The target was a possible phage-associated Lhr family helicase from Pseudomonadota: MLSYHFTKTQDNDSGIIYISTEFQIVNVTYMAIFSDDKDTLLFLEQDPTIAEIIQHKKTHSIKFAVKEYIETGNEDLYASPLNHQFGKTEIKALKSHLEKLVYEHYLLFKPDCYVFVADRPSLARMYSKMCCNPSSFMSDFETVSNLGDQQDCFIIKTPTYTGGNNEKNDRR

The starting binder was a nanobody, numbered here sequentially along its chain: QLQLVESGGGLVQAGGSMRLSCAASGSISNYLMGWHRQAPGKQRELVAAIRNGRTYYDDSVKGRFTISRDNTKNTVYLQMNSLKVEDTAVYYCARPDMFMGVFDYWGQGTQVTVSS

The predicted pose of the binder on its target:
């Protein structure tokens, strides 16, 4: 039924639940992590354009990292994999994994939107390309790209996202 | 592992000013950096945060506190002006991960006491 196994982890101090899963591209294993942490969302809401979309919405952030970096405590958790050439085929596979992860997480948790924040320009370019050419199974999701002063924030509105602010979100 | 060391705390009269510093043992460039505080008997709360040029301030400190950073010194600052008794707390520097608490780095804190 689902292609991914989601693991729930609860932080002892905050009670925040992190949902994680793994996927592999060639010889590299990645972890994807979904979180609804309040402090990150509060910081993002300082941008009025982002706040207009996510304020008062059930929002989850998503990030991914090389699993080995997480396990070894690499200070740059989001660095590209070492000794691995990452070409067009690998980028296309990563996009496919990330879209399907979002879709399957949505089936389970039904948030209003997902937020991606790129921590480097190459990742921002990849997210931008992903948002421009969504797969057909994502047709009921809407993407807003390159938000924020650094153009590094990307939002996916899910089918649960409905007109809480009565804006003209019905136009293309 | 990244280590964060706060300094600059102490006793100050209400209406006074104080500057906190947070020295990092490694690069803080491109990371979200934050100041949190915990008053006696209360939960820790985010006070201010900075990433690149963007800042956040809690409503209780907006206009009085200024967060800034010097990436060449790997240091984050909190300038606190017009201090109030209710600002009394232990102030913590943090590099919170965008995954929220999974890979956070915290300093040991510095006490700020505002007397009336």
């Amino acid at each position: 039924m689902l292609s991914y196994h989601f693991t729930k982890t609860q932080d002892n101090d905050s009670g925040i639940i992190y949902i994680s899963t793994e996927f592999q591209i060639v010889n590299v294993t990645y972890m994807a992590i979904f979180s609804d942490d309040k402090d990150t969302l509060l910081f993002l809401e300082q941008d009025p354009t982002i706040a207009e979309i996510i304020q008062h919405k059930k929002t989850h952030s998503i990030k991914f990292a090389v699993k080995e970096y997480i396990e070894t405590g690499n200070e740059d958790l989001y660095a590209s994999p070492l000794n691995h050439q990452f070409g067009k085929t690998e980028i296309k596979a990563l996009k496919s994994h990330l879209e399907k992860l979002v879709y399957e997480h949505y089936l389970l948790f039904k948030p209003d939107c997902y937020v991606f924040v790129a921590d480097r320009p190459s990742l921002a370019r990849m997210y931008s390309k992903m948002c421009c050419n969504p797969s057909s199974f994502m047709s009921d999701f809407e993407t807003v790209s390159n938000l924020g002063d650094q153009q590094d924030c990307f939002i996916i509105k899910t089918p649960t996202y409905t007109g809480g602010n009565n804006e003209k979100n019905d136009r293309r | 592992q990244l280590q964060l060391v706060e300094s600059g705390g102490g006793l100050v009269q209400a209406g006074g000013s104080m500057r906190l510093s947070c020295a990092a043992s490694g690069s803080i460039s491109n990371y979200l950096m934050g100041w949190h505080r915990q008053a006696p008997g209360k939960q820790r709360e985010l006070v201010a945060a900075i990433r690149n040029g963007r800042t956040y301030y809690d409503d209780s400190v907006k206009g009085r506190f200024t967060i800034s950073r010097d990436n060449t010194k790997n240091t984050v600052y909190l300038q606190m002006n017009s201090l109030k008794v209710e600002d009394t707390a232990v102030y913590y520097c943090a590099r919170p991960d965008m995954f929220m608490g999974v890979f956070d780095y915290w300093g040991q804190g510095t006490q700020v006491t505002v007397s009336s």

The site lay across helices, strands and loops of the target. One helical stretch presented Leu42 and Phe43 between Asp39 and Asp47, the strands offered Tyr18, Ile33 and Lys63, and a loop added the acidic Asp149 and Asp152. At the start, the nanobody met the helical stretch mainly with CDR2, helped by CDR1 and the framework, while CDR3 reached the strands.

All structures and binding effects described here were computed, and none was tested experimentally. Each variant was compared with the parent sequence, meaning the best design up to that point.

The first variant had lysine in place of Tyr56 and methionine in place of Val102, and it was predicted to bind worse. In CDR2, the tyrosine had lain against the target's Leu42, Phe43 and Gln46, while the CDR3 valine had met the target's Tyr18. Lysine may have been a poor stand-in for a broad ring, but the variant could not be placed reliably, and neither substitution could be blamed alone.

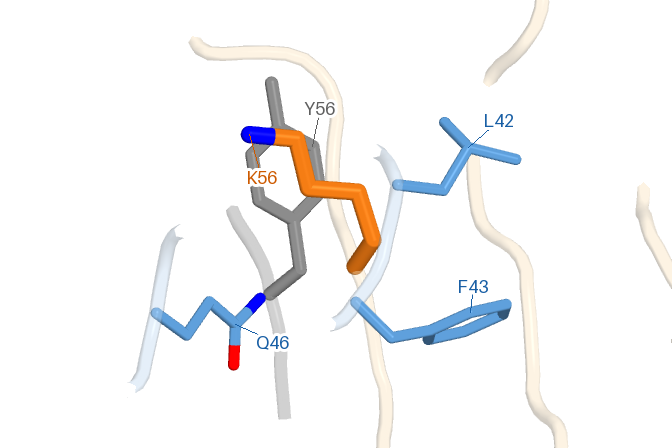
Lysine (orange) in place of Tyr56 (gray), with target residues Leu42, Phe43 and Gln46 (blue). Throughout, dashed lines are the polar contacts of just the one model drawn; the text follows the consensus of the predictions, so the two can differ.

With isoleucine in place of Arg51, in CDR2, the modelled interface deteriorated. The arginine had rested on the target's Phe43, hydrogen-bonded to its Ala118 backbone and formed a salt bridge with its Asp152. No trustworthy pose emerged for the variant, though a short hydrocarbon side chain could supply neither polar interaction, which plausibly explained the loss.

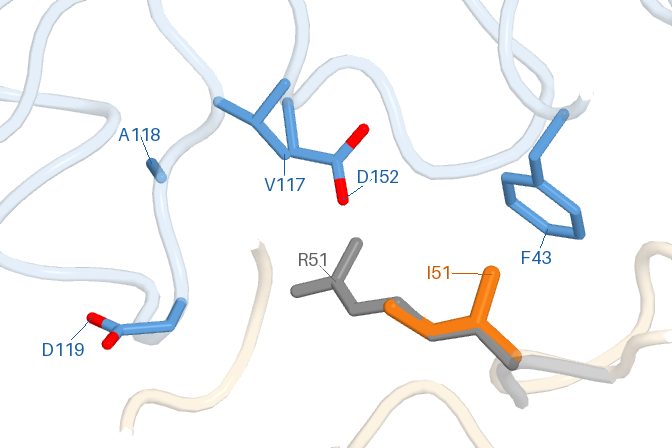
Isoleucine in place of Arg51, laid onto the earlier pose beside target Phe43, Ala118 and Asp152.

Glycine in place of Phe99, in CDR3, improved the modelled interface. The phenylalanine had leaned on the target's Ile33 and Lys63, whereas glycine only grazed its Asp119. However, the nanobody shifted, bringing its Met98 against target Ala65 and its Asp104 into a salt bridge with target Lys63. Removing the ring may have freed the loop to settle more favorably. This variant became the parent sequence.

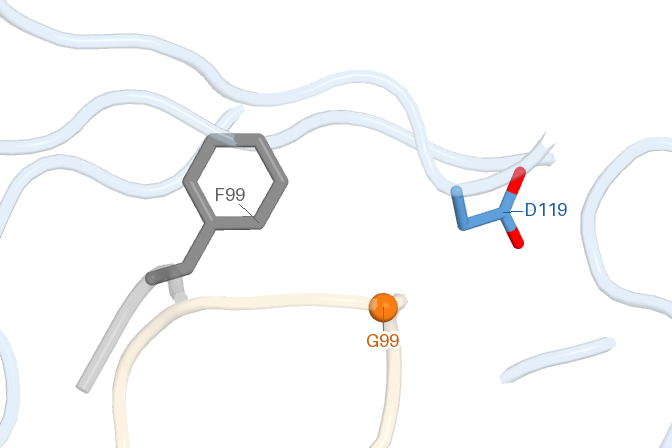
Glycine in place of Phe99 near target Asp119, with the old binder laid onto the new pose.

A variant with glycine in place of Tyr56 and leucine in place of Asp104 was predicted to bind far worse. Glycine scarcely reached the target's Leu42, Phe43 and Gln46, and leucine gave up the salt bridge to target Lys63 without finding a steady partner. The pose moved, and the nanobody's His36 lost its hydrogen bond to target Asp39. Either substitution could have driven the decline.

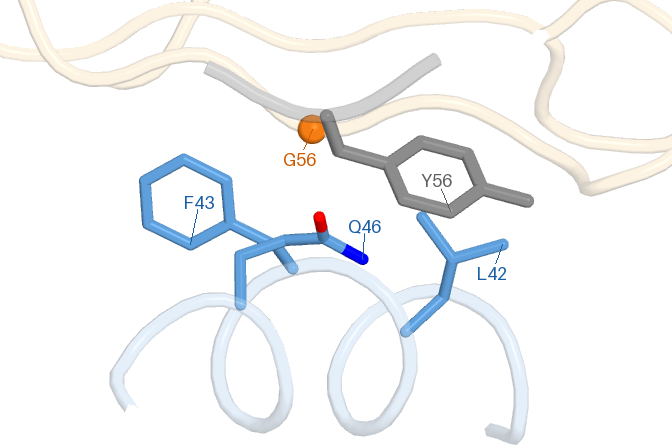
Glycine in place of Tyr56, with target Leu42, Phe43 and Gln46.

Lysine in place of Arg54, in CDR2, left predicted binding about the same. The arginine had lain along the target's Phe43, Gln46 and Asp47, hydrogen-bonding to the Gln46 backbone and pairing with both Asp47 and Asp149. Lysine kept only the Phe43 contact and the Asp149 salt bridge, suggesting that the rest added little net benefit. The parent sequence stayed as it was.

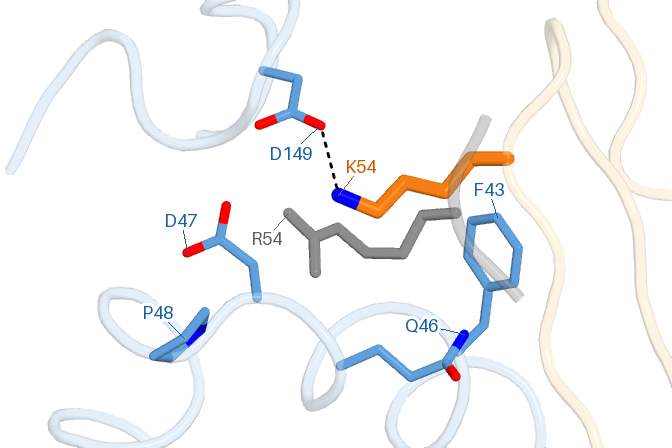
Lysine in place of Arg54, among target Phe43, Gln46, Asp47 and Asp149.

With glutamine in place of Arg54, the modelled interface again held roughly level. This neutral side chain still touched the target's Phe43 but formed no salt bridge. Charge here therefore seemed dispensable, perhaps because pairing charges near a surface barely repays the cost of taking them from water. Arginine was retained.

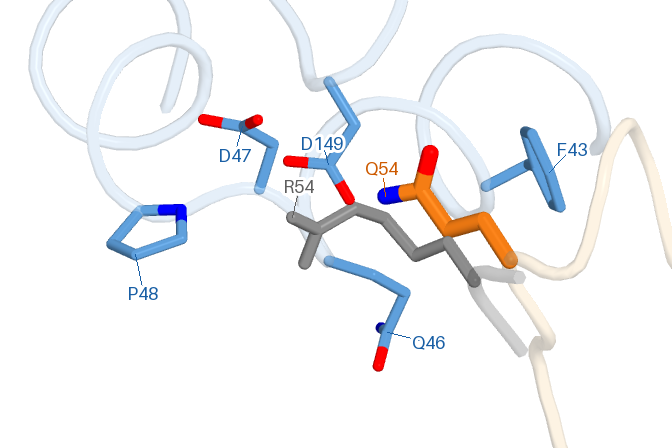
Glutamine in place of Arg54, among target Phe43, Gln46, Asp47 and Asp149.

Next came isoleucine in place of Val102 and glycine in place of Tyr105, both in CDR3, and the variant was predicted to bind better. Valine had contacted the target's Tyr18 and Asp37; the larger isoleucine spanned its Asp11, Ile16 and Tyr18. The tyrosine had only brushed target Gly73, and glycine made no lasting contact.

As the pose shifted, the nanobody's Gln1, Ser25 and Tyr31 gained hydrogen bonds to target Gly73, Glu75 and Asp76, respectively, while its Met98 and Met100 lost some packing. Fuller coverage of the strands may have helped, although neither substitution was tried alone. Both entered the parent sequence.

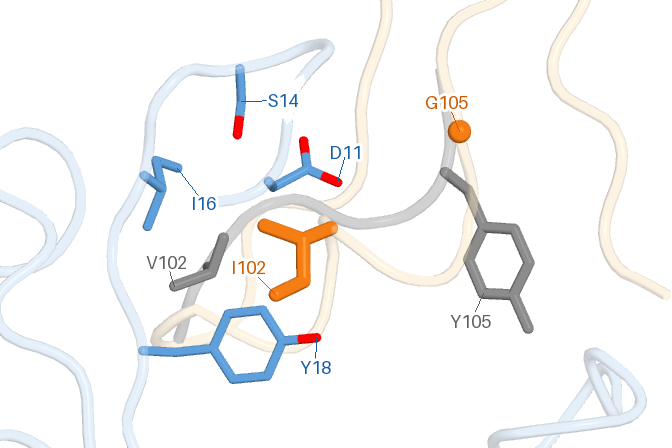
Isoleucine in place of Val102 and glycine in place of Tyr105, with target Asp11, Ile16 and Tyr18 and the old binder laid onto the new pose.

The modelled interface deteriorated with asparagine in place of Asp97, in CDR3. Both residues lay against the target's Tyr78 and hydrogen-bonded to it, and asparagine added a bond through its backbone. Elsewhere, the nanobody's Ala49 gained contact with target Phe43, but its Met98 lost a backbone hydrogen bond to target Thr40. These mixed changes offered no clear explanation.

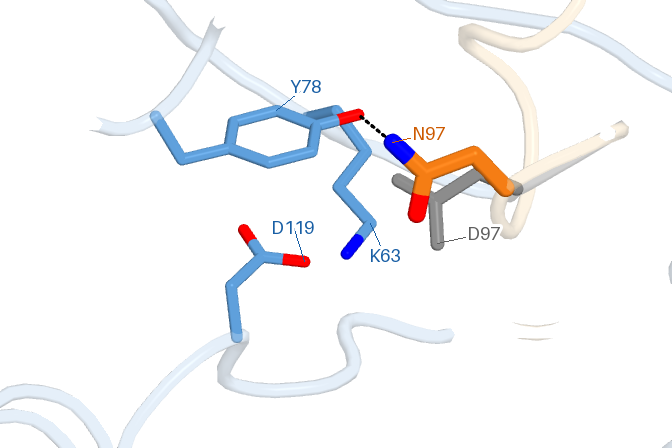
Asparagine in place of Asp97, with target Lys63, Tyr78 and Asp119.

A variant carrying isoleucine in place of Pro96, in CDR3, was predicted to bind better. Both residues only skimmed the target's Thr40, so the effect was probably indirect, through the shape of the loop. The nanobody's Asp97 gained a salt bridge with target Lys63, despite nearing the like-charged target Asp119, and its Met98 reached target Phe43. The recently gained hydrogen bonds from binder Gln1, Ser25 and Tyr31 disappeared. Ile96 was carried forward.

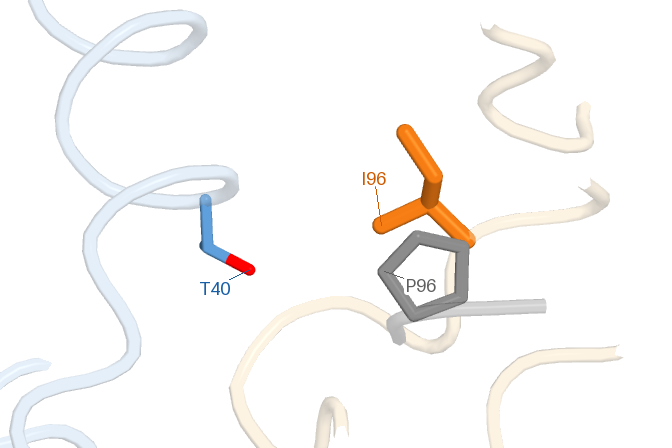
Isoleucine in place of Pro96, beside target Thr40.

With isoleucine in place of Arg54 and lysine in place of Tyr56, the modelled interface deteriorated sharply. Both positions let go of the target's helix around Phe43, leaving isoleucine against its Asp149 and lysine just short of firm contact with the same residue. The nanobody's His36 and Leu46 also lost target Asp39. New contacts, including binder Asn52 with target Gln150, apparently could not make up for the loosened hold on the helix.

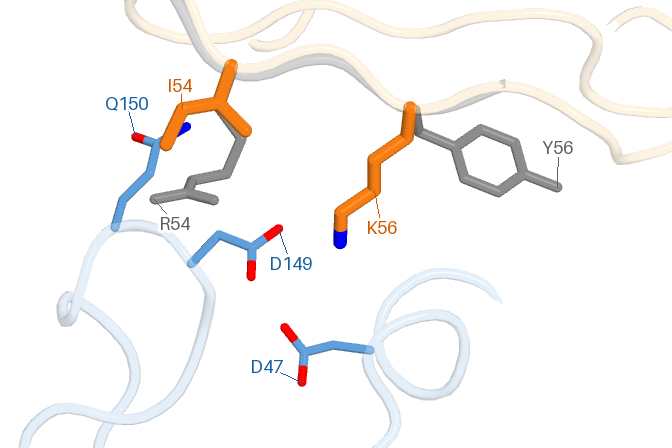
Isoleucine in place of Arg54 and lysine in place of Tyr56, with target Asp47, Asp149 and Gln150 and the old binder laid onto the new pose.

Phenylalanine in place of Arg51, together with aspartate in place of Ile96, gave a variant predicted to bind far worse. It had no dependable pose. In the parent sequence, the arginine had engaged the target's Phe43, Gln150 and Asp152, and a phenyl ring could not reproduce its polar bonds. Aspartate, replacing a residue that skimmed target Thr40, may also have been unwelcome near an already acidic surface.

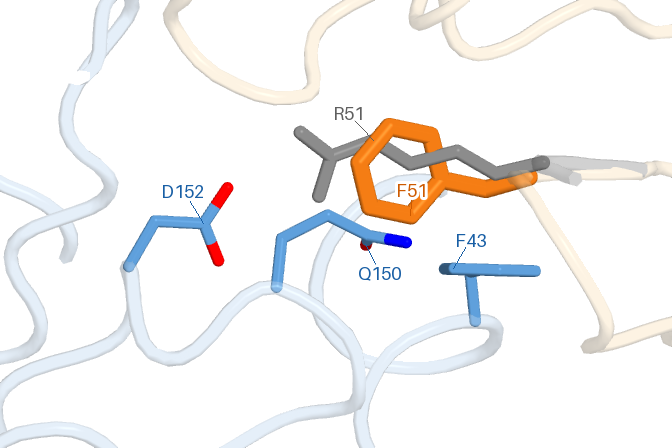
Phenylalanine in place of Arg51, laid onto the earlier pose beside target Phe43, Gln150 and Asp152.

Another variant combined phenylalanine in place of Leu32, in CDR1, with threonine in place of Arg51, and it too was predicted to bind much worse. Both original residues had pressed against the target's Phe43. The larger ring might have crowded that spot, and threonine lacked the reach and charge to pair with target Asp152, but without a credible pose these remained conjectures.

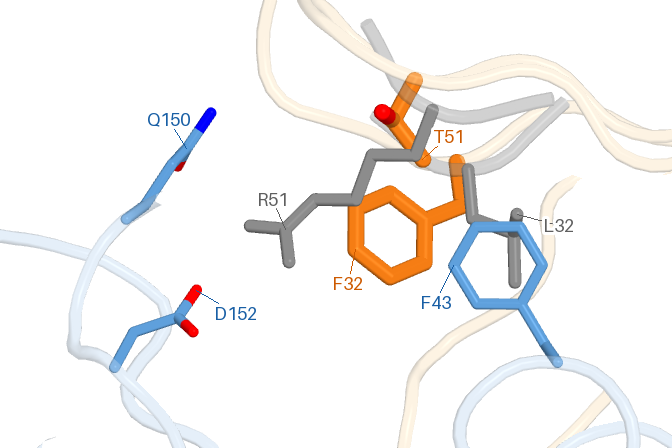
Threonine in place of Arg51 and phenylalanine in place of Leu32, with target Phe43, Gln150 and Asp152.

Histidine in place of Arg54 made the modelled interface deteriorate. It touched the target's Phe43 and hydrogen-bonded to its Asp149, but gave up its Gln46 and Asp47. Since glutamine had shed those contacts and both salt bridges without penalty in an earlier parent sequence, the trouble may have been the rigid ring, in a position that suited flexible side chains.

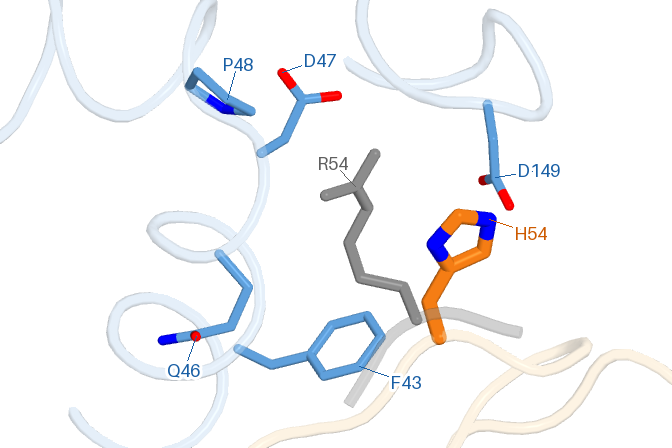
Histidine in place of Arg54, among target Phe43, Gln46, Asp47 and Asp149.

With proline in place of Tyr56, the nanobody was predicted to bind far worse. Proline still met the target's Leu42, Phe43 and Gln46, and binder Asn52 gained contact with target Gln150. Over in CDR3, however, Gly99 and Gly101 lost their backbone hydrogen bonds to target Ser35 and Asp37. Proline's smaller surface and constrained backbone may have altered how the nanobody sat, even with the same neighbors.

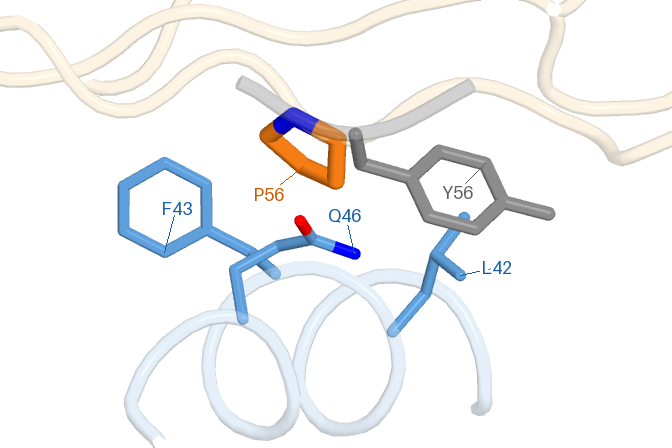
Proline in place of Tyr56, with target Leu42, Phe43 and Gln46.

The modelled interface deteriorated greatly with leucine in place of Ile96. The faint contact with target Thr40 vanished, and binder Asp97 moved away from the like charge of target Asp119, which hardly explained so large an effect. Isoleucine branches closer to the backbone than leucine does, and that shape may have helped support CDR3.

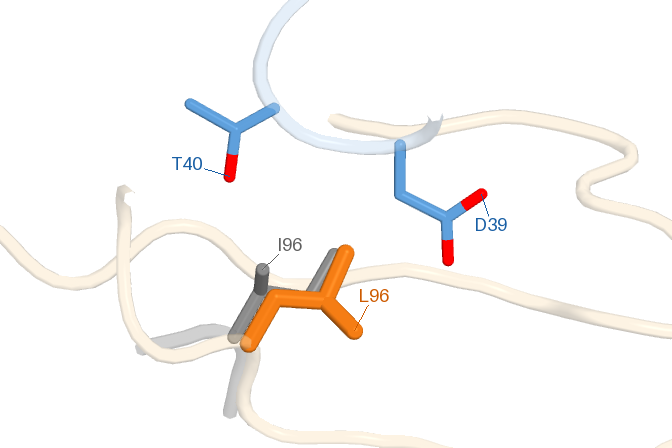
Leucine in place of Ile96, beside target Asp39 and Thr40.

A variant with phenylalanine in place of Ile96 and glutamate in place of Met98 was predicted to bind much worse. Its placement on the target was uncertain. The isoleucine had made little direct contact, but the methionine had nestled among target Thr40, Phe43, Leu44 and Val117. Burying a carboxylate in that largely nonpolar patch would probably be costly, though the added bulk at binder position 96 could also have contributed.

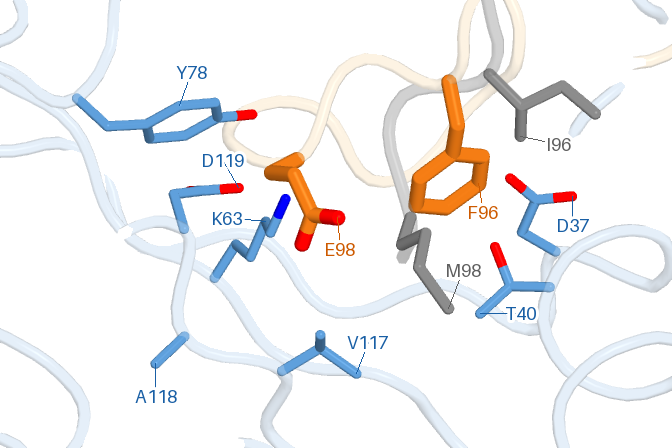
Glutamate in place of Met98 and phenylalanine in place of Ile96, laid onto the earlier pose near target Thr40, Lys63, Val117 and Asp119.

With glutamate in place of Asp97, the modelled interface deteriorated. Glutamate preserved the salt bridge to target Lys63 and the hydrogen bond to target Tyr78, but no longer lay against that tyrosine. The pose shifted, and although the nanobody's N-terminus gained contacts, its Met98 lost the target's Thr40, Phe43 and Leu44. One extra methylene seemed enough to displace the neighboring hydrophobic anchor.

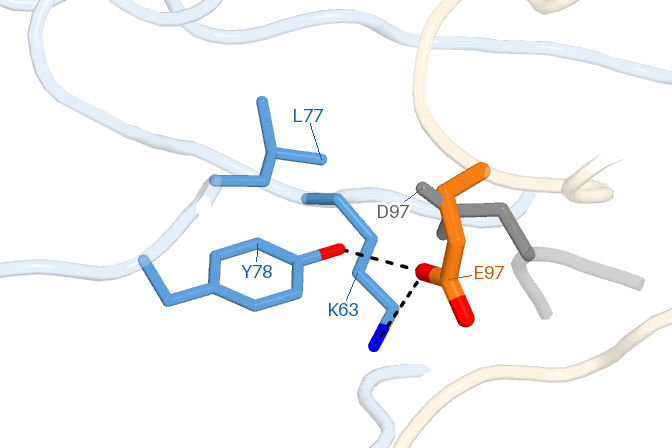
Glutamate in place of Asp97, with target Lys63, Leu77 and Tyr78.

The best design overall thus carried isoleucine in place of Pro96, glycine in place of Phe99, isoleucine in place of Val102 and glycine in place of Tyr105. It was predicted to bind far better than the start, and its interface was modelled with confidence.

Its sequence was: QLQLVESGGGLVQAGGSMRLSCAASGSISNYLMGWHRQAPGKQRELVAAIRNGRTYYDDSVKGRFTISRDNTKNTVYLQMNSLKVEDTAVYYCARIDMGMGIFDGWGQGTQVTVSS

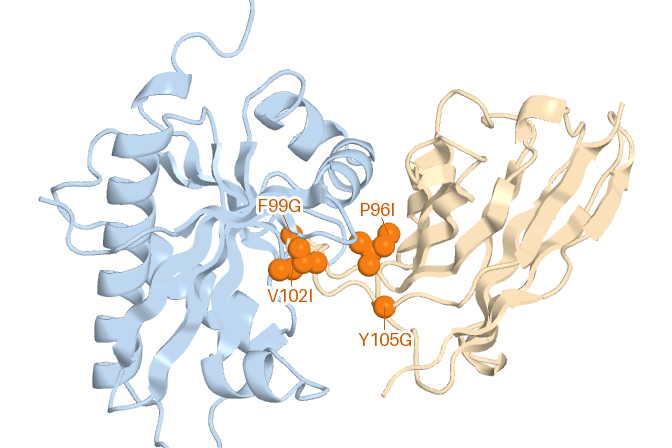
The whole final complex, with the target pale blue, the binder pale orange and the side chains that differ from the start as orange spheres.

Taken together, the predictions favored a binder that surrounded the target's Phe43, here using its own Leu32, Arg51, Arg54, Tyr56 and Met98, while framework His36 and Leu46 held target Asp39. In CDR2, they favored a long, positive side chain at 51 to reach target Asp152, and a broad aromatic one at 56. Position 54 accepted flexible polar residues, whether positive or neutral.

In CDR3, the preferred arrangement had isoleucine at 96, a short acid at 97 facing target Lys63 and Tyr78, a nonpolar side chain at 98, and glycine at 99, whose backbone bonded to target Ser35 and Thr40. Binder Met100, Ile102 and Phe103 supplied further hydrophobic packing, with Ile102 and Gly105 supported only as a pair. The models argued against replacing the binder's Arg51 or Tyr56, putting histidine at 54, or keeping a bulky ring at 99. At 96 and 97, even close chemical relatives were predicted to bind worse.